# Interface mutations in an antibody Fv against ubiquitin-related modifier 1 homolog

Target, ubiquitin-related modifier 1 homolog: MVWVYLQFSGGLETLFDNVKSHKVDIPSKKPDRTTVKSVVSYIQKKMLKKNPEMFLKGKELRPGILVLINDIDWELGGKEECIVESNDVVLFLSTLHGG

Starting Fv, with VH and VL each numbered sequentially: VH: EVKLHQSGAELVNPGASVKISCKAPGYTFTLSNIEWVKQRPGHGLEWIGEIQTGTGSTNYNEKFKDKATFTADTSSNTAYMQLSSLTSDDSAVYYCAKSPWDYWGQGTTVTVSS VL: DIELTQSPSSMYASLGERVTITCKASQDDVDVDNWFQQKPGKSPKTLIYHTDELADGVPSRFSGSGSGQDYSLIISSLEFEDMGIYYCLQYQYGIATFGGGTKLELK

Modelled complex:
């Protein structure tokens, strides 16, 4: 198990009862191989109750959502394949409303 | 040591309520969900729902949302399920389990008299 | 609604036989995460996490596999203590669903 802080902003918090930060254990398929894809799967299965299209396109994260891992853009770590570790902060921020 | 311990068997009248406890020491109670499962005699497992103990957030199987209510007490590491308006169809063994199902309680038998 | 179709509903098998139990998920491709064993009068026991990861203390003759819609629990060589009922489980959007169960009896 890998525990992380999941944070939601830019309106995404409305999908999770306006709770902006969640401390959770992320199930892993292999030791030391928990990724952002694993985190998105956890959110889909255990947390996302309504309006899934605001967060997902199919099984993948909707385009226009910025992902930061400890304030670092996930693009630098390979997007969905970025490894997450215990105590990491994973922020999901919607940018589709302009700006 | 992780060990889920449920309250004892209940014999109750129709229309009454019962509250089943699930004491869950041995891990960080607020990081994992508590799952609730029903099994009638001779039947399979039925998911009732879950509570995220760290936030109080709940997910219910639609079949049970007017039957079951989940709460949790983080000071005692105990989750609760209240079953209301009991009928003979509610007679079953009820289990709690820790997400991701790595530990199960011993079960609580509820018998609703006729 | 999400359905999880478990097959067979019951079977007989001989000691040493390879046993395969299957679950078919809905076309929305939700994962079958867990497999459970339940012996008469006992709580269910988790055999498999995350489709293919053995739980602690589970014999290596058990394995899980699958992707997309088709998932399997395999017992490579059946032993006497493997008698019982087996269940699969899946999640979608905070809702879990158990398969209908497979009763495994020794021949």
């Amino acid at each position: 198990m890998v525990w992380v802080y999941l944070q939601f902003s830019g309106g995404l918090e409305t999908l999770f009862d306006n709770v902006k930060s969640h401390k959770v254990d992320i199930p892993s398929k292999k030791p030391d191989r928990t990724t952002v894809k694993s985190v998105v799967s956890y959110i889909q299965k255990k947390m996302l109750k309504k309006n899934p299209e605001m967060f997902l396109k199919g099984k993948e994260l909707r385009p226009g959502i910025l992902v930061l891992i400890n304030d670092i853009d996930w693009e630098l770590g390979g997007k969905e394949e970025c490894i997450v570790e215990s105590n990491d902060v994973v922020l999901f921020l919607s940018t589709l409303h302009g700006g | 040591e992780v060990k889920l311990h449920q309250s004892g068997a209940e014999l109750v009248n129709p229309g009454a309520s019962v509250k089943i406890s699930c004491k869950a020491p041995g891990y960080t109670f607020t990081l994992s969900n508590i799952e609730w499962v029903k099994q009638r005699p001779g039947h399979g497992l039925e998911w009732i729902g879950e509570i995220q103990t760290g936030t109080g957030s709940t997910n219910y199987n639609e079949k049970f949302k007017d039957k079951a209510t989940f709460t949790a007490d983080t000071s005692s590491n105990t989750a609760y399920m209240q079953l209301s308006s009991l009928t003979s169809d509610d007679s079953a063994v009820y289990y709690c389990a820790k997400s991701p199902w790595d530990y199960w309680g011993q079960g609580t038998t509820v018998t609703v008299s006729s | 609604d999400i359905e999880l179709t478990q097959s067979p509903s019951s079977m007989y098998a001989s000691l040493g036989e390879r046993v395969t139990i299957t679950c078919k998920a809905s076309q929305d491709d939700v994962d079958v995460d867990n497999w459970f064993q339940q012996k008469p009068g006992k709580s269910p026991k988790t055999l498999i996490y995350h489709t293919d990861e053995l739980a602690d203390g589970v014999p290596s003759r058990f394995s899980g596999s699958g992707s997309g819609q088709d998932y399997s629990l395999i017992i490579s060589s059946l032993e006497f203590e493997d008698m019982g009922i087996y269940y699969c489980l899946q999640y979608q959007y905070g809702i879990a669903t158990f398969g209908g169960g497979t009763k495994l009896e020794l021949k």

All structures and binding effects described here are computed, not measured.

## CDR-L3 and the target's Lys45 and Lys46

With tyrosine in place of VL Gly94 in CDR-L3, predicted binding is reduced. The glycine forms a main-chain hydrogen bond with target Lys45. The mutant cannot be placed reliably, so a poor fit of the rigid ring is only a possibility.

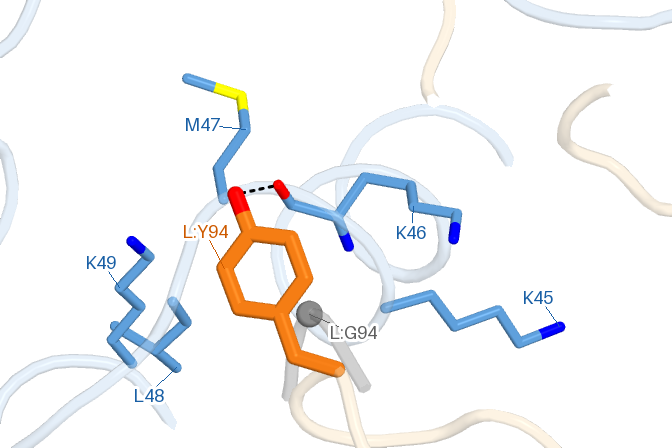
Tyrosine (orange) in place of VL Gly94 (gray), with target residues Lys45 to Lys49 in blue. These views use one predicted model apiece and draw its polar contacts as dashes; the text follows the consensus of the predictions, so the two can differ.

Tyrosine in place of VH Gln52 (CDR-H2), with aspartate in place of VL Tyr91 (CDR-L3), gives a poorer predicted binder. In the parent, Gln52 has no persistent contact, whereas Tyr91 lies against target Lys45 and Lys46 and hydrogen-bonds to the latter. Losing that support may matter, but the mutant's orientation is uncertain.

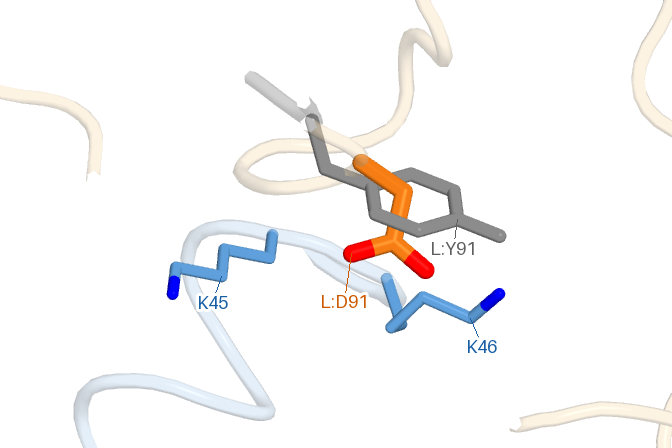
Aspartate in place of VL Tyr91, superposed on the parent's pose beside target Lys45 and Lys46.

Asparagine in place of VL Asp29 (CDR-L1) and proline in place of VL Tyr91 are together expected to hurt. Asp29 only grazes target Lys59. Proline removes the aromatic ring and could distort CDR-L3, although no dependable model of the complex is available to show this.

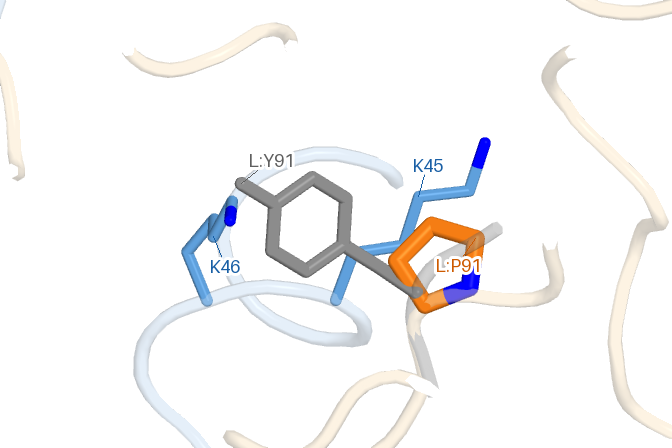
Proline in place of VL Tyr91, with target Lys45 and Lys46.

## The VH loops around target Lys46

Alanine in place of VH Glu50 in CDR-H2 leaves predicted binding essentially unchanged. A salt bridge to target Lys46 disappears, but VH Ser99 now hydrogen-bonds to that lysine and VL Tyr49 meets target Lys29, perhaps compensating. The starting Fv remains the parent.

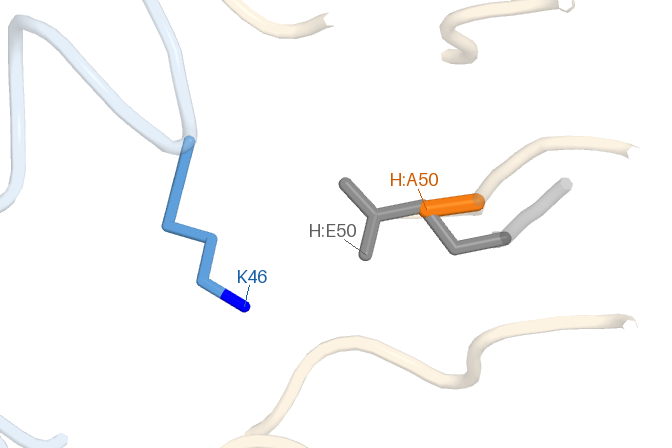
Alanine in place of VH Glu50, with target Lys46.

With tyrosine in place of VH Ser99 in CDR-H3, computed binding goes up sharply. Serine scarcely reaches target Lys46, while the ring rests against target Pro27, Tyr42 and Lys46, apparently filling space lined by their nonpolar surfaces.

Elsewhere, VH Asn33 gains a hydrogen bond to target Tyr42, the VL Leu54 backbone gains one to target Lys29, and VL Asp31 settles against target Lys59. VH Ser57 loses its bond to target Lys49, and packing is lost between VH Pro100 and target Met1 and between VL Tyr91 and target Lys46. This mutant becomes the parent.

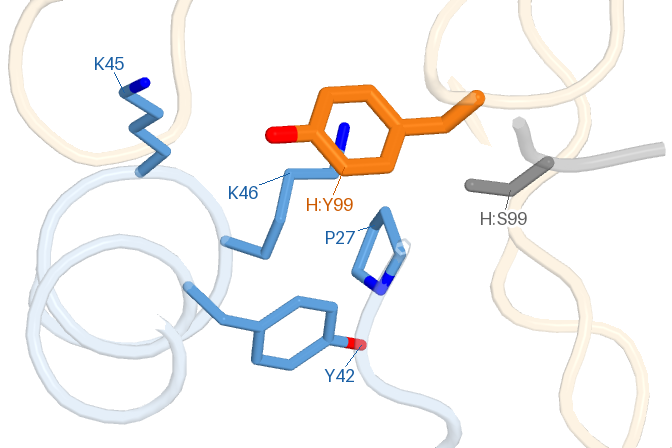
Tyrosine in place of VH Ser99, with target Pro27, Tyr42, Lys45 and Lys46.

## The surroundings of target Lys29

Glutamate in place of VL Ala55 (CDR-L2), with glutamine in place of VL Tyr91, improves predicted binding. Glu55 forms a salt bridge with target Lys29, which alanine hardly reaches. VH Asp102 also pairs with this lysine, while VL Leu54 and Asp56 release it. Gln91 gives up the packing against target Lys45, and VL Tyr93 regains a main-chain bond to target Gln44. The new charge pairing plausibly helps, though neither mutation is tested alone. Both are carried forward.

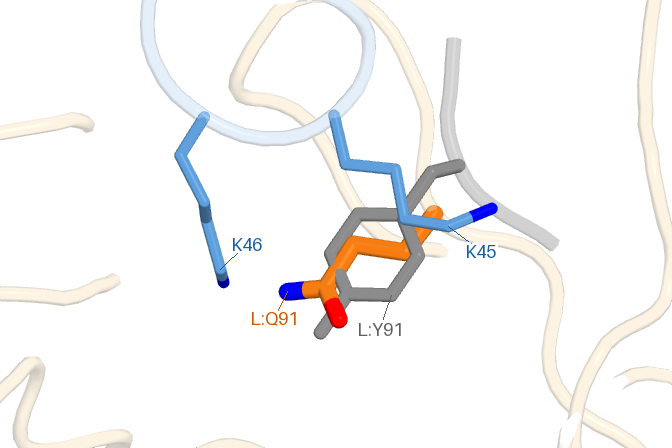
Glutamine in place of VL Tyr91, with target Lys45 and Lys46.

A mutant with asparagine in place of VH Glu35 (CDR-H1) and glutamate in place of VL Tyr49 (framework) comes out behind in the prediction. Glu49 adds a salt bridge to target Lys29, but VH Asp102 loses its own. Asn35 forfeits the bridge to target Lys46, and VH Asn33 shifts its hydrogen bond from target Tyr42 to Lys46. The net loss of charge pairing may be responsible.

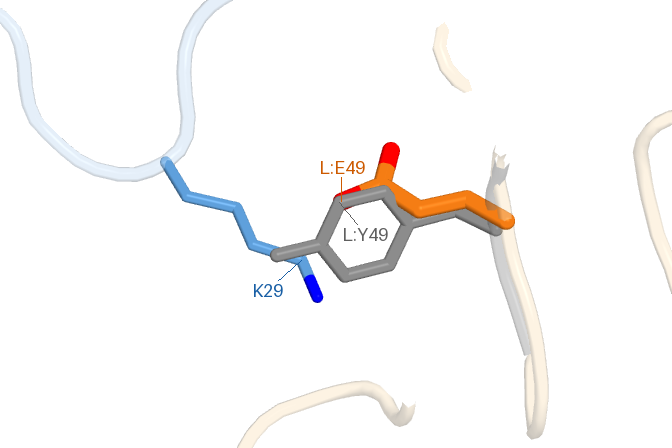
Glutamate in place of VL Tyr49, with target Lys29.

## The target segment from Gln44 to Pro52

With glutamine in place of both VH Glu50 and VL Tyr93 (CDR-L3), computed binding goes down. Gln50 trades the salt bridge to target Lys46 for hydrogen bonds. Gln93 keeps the main-chain bond to target Gln44 and the contact with Pro52, and reaches Lys49, but lacks the ring's packing against Gln44 and Leu48. That lost packing is a plausible cause. The VH Asp102 salt bridge also disappears.

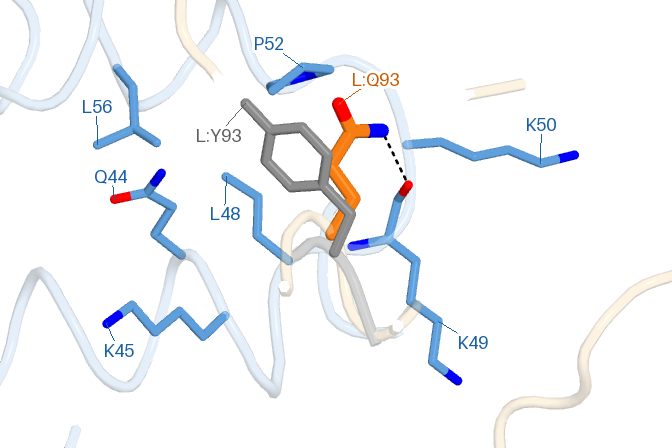
Glutamine in place of VL Tyr93, with target residues including Gln44, Leu48, Lys49 and Pro52.

Glutamate in place of VL Gln91 makes no appreciable difference to predicted binding. Where glutamine only brushes target Lys45 and Lys46, glutamate lies along the first and forms a salt bridge with the second. These contacts do not explain the lack of benefit, and the parent is retained.

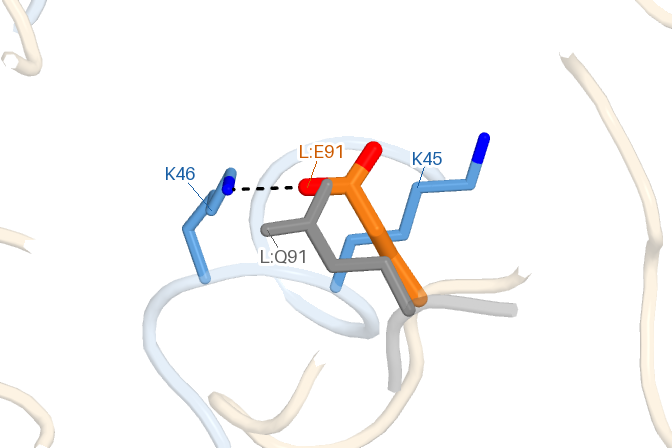
Glutamate in place of VL Gln91, with target Lys45 and Lys46.

## CDR-H1, CDR-H3 and neighbouring loops

Isoleucine in place of VH Leu31 (CDR-H1), with glutamine in place of VH Glu50, comes out about level in the prediction. Isoleucine loses leucine's contacts with the target strand at Lys23 and Asp25, and Gln50 again hydrogen-bonds to target Lys46. New bonds from VH Gln52 to the Lys46 backbone and from VL Gln92 to target Gln44 may offset the losses. Neither mutation is kept.

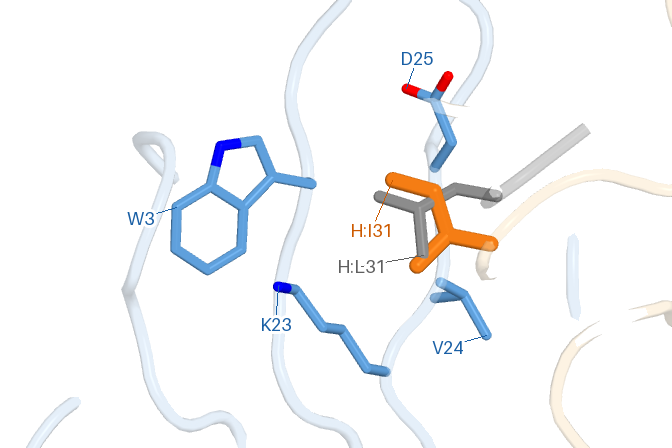
Isoleucine in place of VH Leu31, with target Trp3, Lys23, Val24 and Asp25.

Leucine in place of VH Asn59 (CDR-H2) and phenylalanine in place of VH Tyr99 together reduce predicted binding. Leucine cannot reproduce asparagine's hydrogen bond to target Lys49. Phenylalanine preserves the ring contacts and adds target Lys45, but VH Asn33 loses its bond to target Tyr42 and VH Leu31 leaves target Lys23. The missing polar interactions may outweigh the added packing.

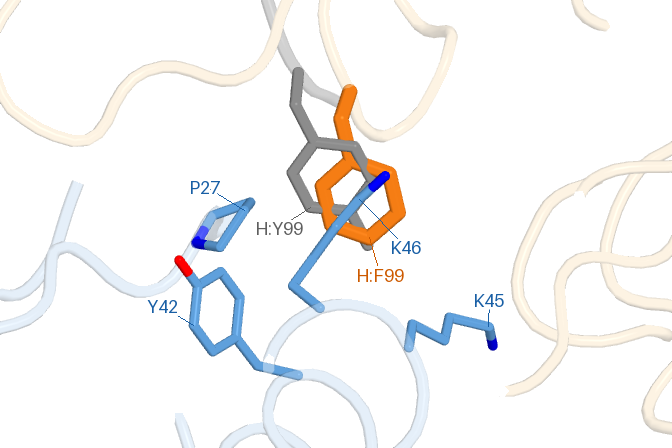
Phenylalanine in place of VH Tyr99, with target Pro27, Tyr42, Lys45 and Lys46.

With asparagine in place of VH Asp102 in CDR-H3, predicted binding is about the same, and the parent stands. The salt bridge to target Lys29 is lost but seems dispensable, perhaps because VL Glu55 already pairs with that charge.

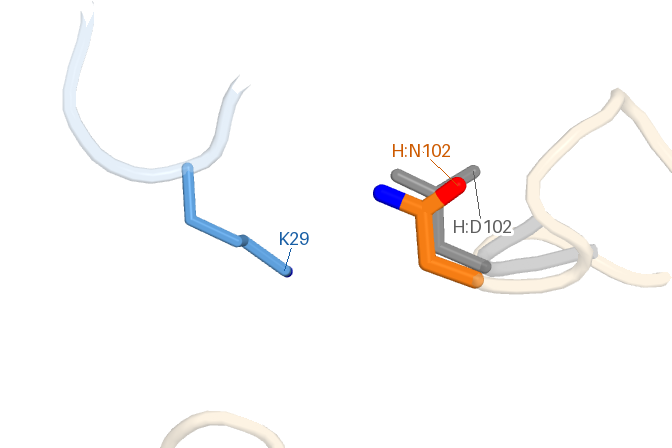
Asparagine in place of VH Asp102, with target Lys29.

Phenylalanine in place of VH Tyr99, with isoleucine in place of the adjacent VH Pro100, makes a poorer predicted binder. Isoleucine contacts target Pro27 as proline does, but the phenylalanine ring misses target Tyr42. VL Gln91 and Gln92 gain hydrogen bonds, while VH Asp102 loses its bridge and VL Tyr93 its packing against target Gln44. The absent hydroxyl or a looser loop could be the cause.

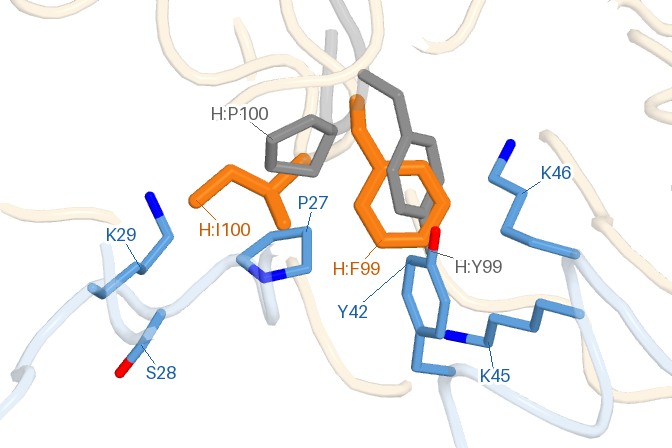
Phenylalanine and isoleucine in place of VH Tyr99 and Pro100, with target residues including Pro27, Tyr42 and Lys46.

With valine in place of VH Tyr99 and tyrosine in place of VL Asp31 (CDR-L1), computed binding goes down steeply. Valine is probably too short to span target Pro27, Tyr42 and Lys46, and tyrosine lacks the charge for Asp31's salt bridge to target Lys59. No reliable arrangement of the complex emerges, and the two effects cannot be separated.

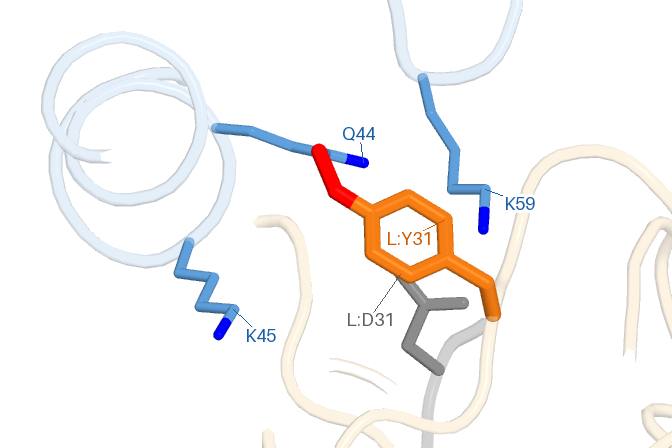
Tyrosine in place of VL Asp31, with target Gln44, Lys45 and Lys59.

## The target helix and adjacent strand

A mutant with glutamate in place of VH Asn33 (CDR-H1) and methionine in place of VL Gly94 comes out ahead in the prediction. Glu33 retains the hydrogen bond to target Tyr42 and adds packing against Tyr42 and Lys46. Met94 keeps the main-chain bond to target Lys45 and extends across Lys46, Met47 and Lys49, so a flexible side chain may fit where tyrosine seemingly does not. VH Gln52, VL Gln91 and VL Gln92 also gain hydrogen bonds. Either mutation could supply the benefit, and both enter the parent.

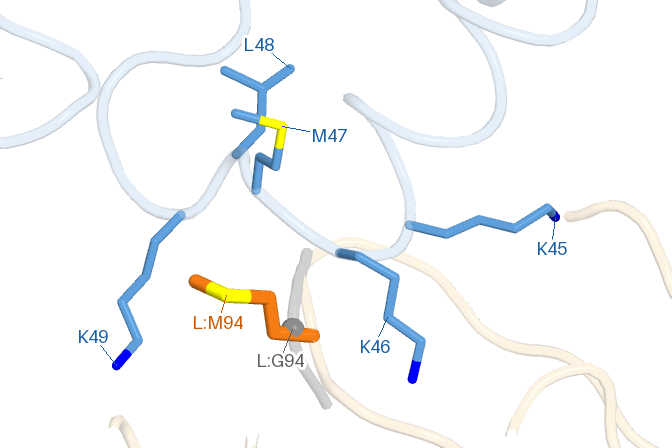
Methionine in place of VL Gly94, with target residues Lys45 to Lys49.

Alanine in place of VH Leu31, with glutamate in place of VL Tyr49, is expected to hurt. Alanine still touches target Asp25 but no longer Lys23. Glu49 exchanges packing against target Lys29 for a salt bridge as VH Asp102 again loses its own, and VL Gln91 and Gln92 lose their hydrogen bonds. The new bridge probably fails to repay these losses, and the parent is kept.

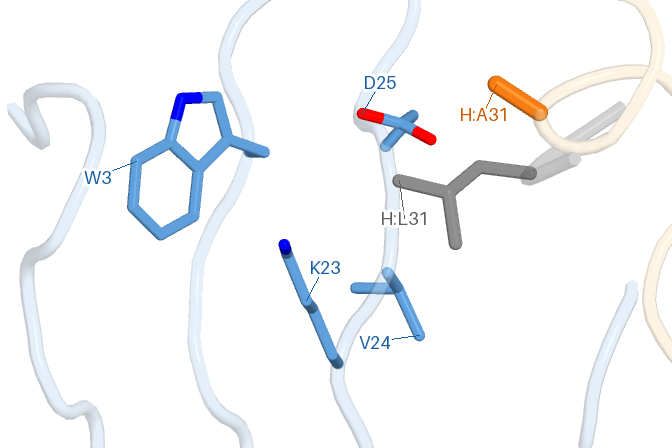
Alanine in place of VH Leu31, with target Trp3, Lys23, Val24 and Asp25.

## The interface as a whole

The best design carries VH Glu33 and Tyr99 with VL Glu55, Gln91 and Met94. It is a far better predicted binder than the starting Fv, and its interface is modelled with confidence.

Its sequence is: VH: EVKLHQSGAELVNPGASVKISCKAPGYTFTLSEIEWVKQRPGHGLEWIGEIQTGTGSTNYNEKFKDKATFTADTSSNTAYMQLSSLTSDDSAVYYCAKYPWDYWGQGTTVTVSS VL: DIELTQSPSSMYASLGERVTITCKASQDDVDVDNWFQQKPGKSPKTLIYHTDELEDGVPSRFSGSGSGQDYSLIISSLEFEDMGIYYCLQQQYMIATFGGGTKLELK

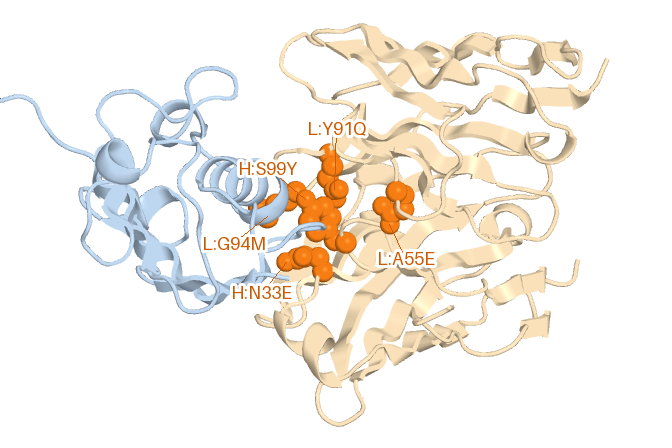
The whole complex, with the target pale blue, the Fv pale orange and side chains that differ from the start as orange spheres.

The predictions most clearly favor tyrosine at VH 99, against target Pro27, Tyr42 and Lys46. On the weaker evidence of paired mutations, they also favor glutamate at VH 33, an aromatic ring at VL 93 and flexible methionine at VL 94, with the CDR-L3 backbone bonded to target Gln44 and Lys45.

Around this packing, acidic side chains meet the target's lysines: VL Glu55 at Lys29, VL Asp33 at Lys45, VH Glu35 at Lys46 and VL Asp31 at Lys59. Further bridges to an already paired lysine appear to add little, since the charges at VH 50 and VH 102 are individually dispensable and glutamate at VL 91 brings no computed gain.

The predictions disfavor tyrosine at VL 94. They also disfavor the tested combinations that replace VH Tyr99, Glu35 or Asn59, replace VL Asp31, Tyr49 or Tyr93, or put proline or aspartate at VL 91.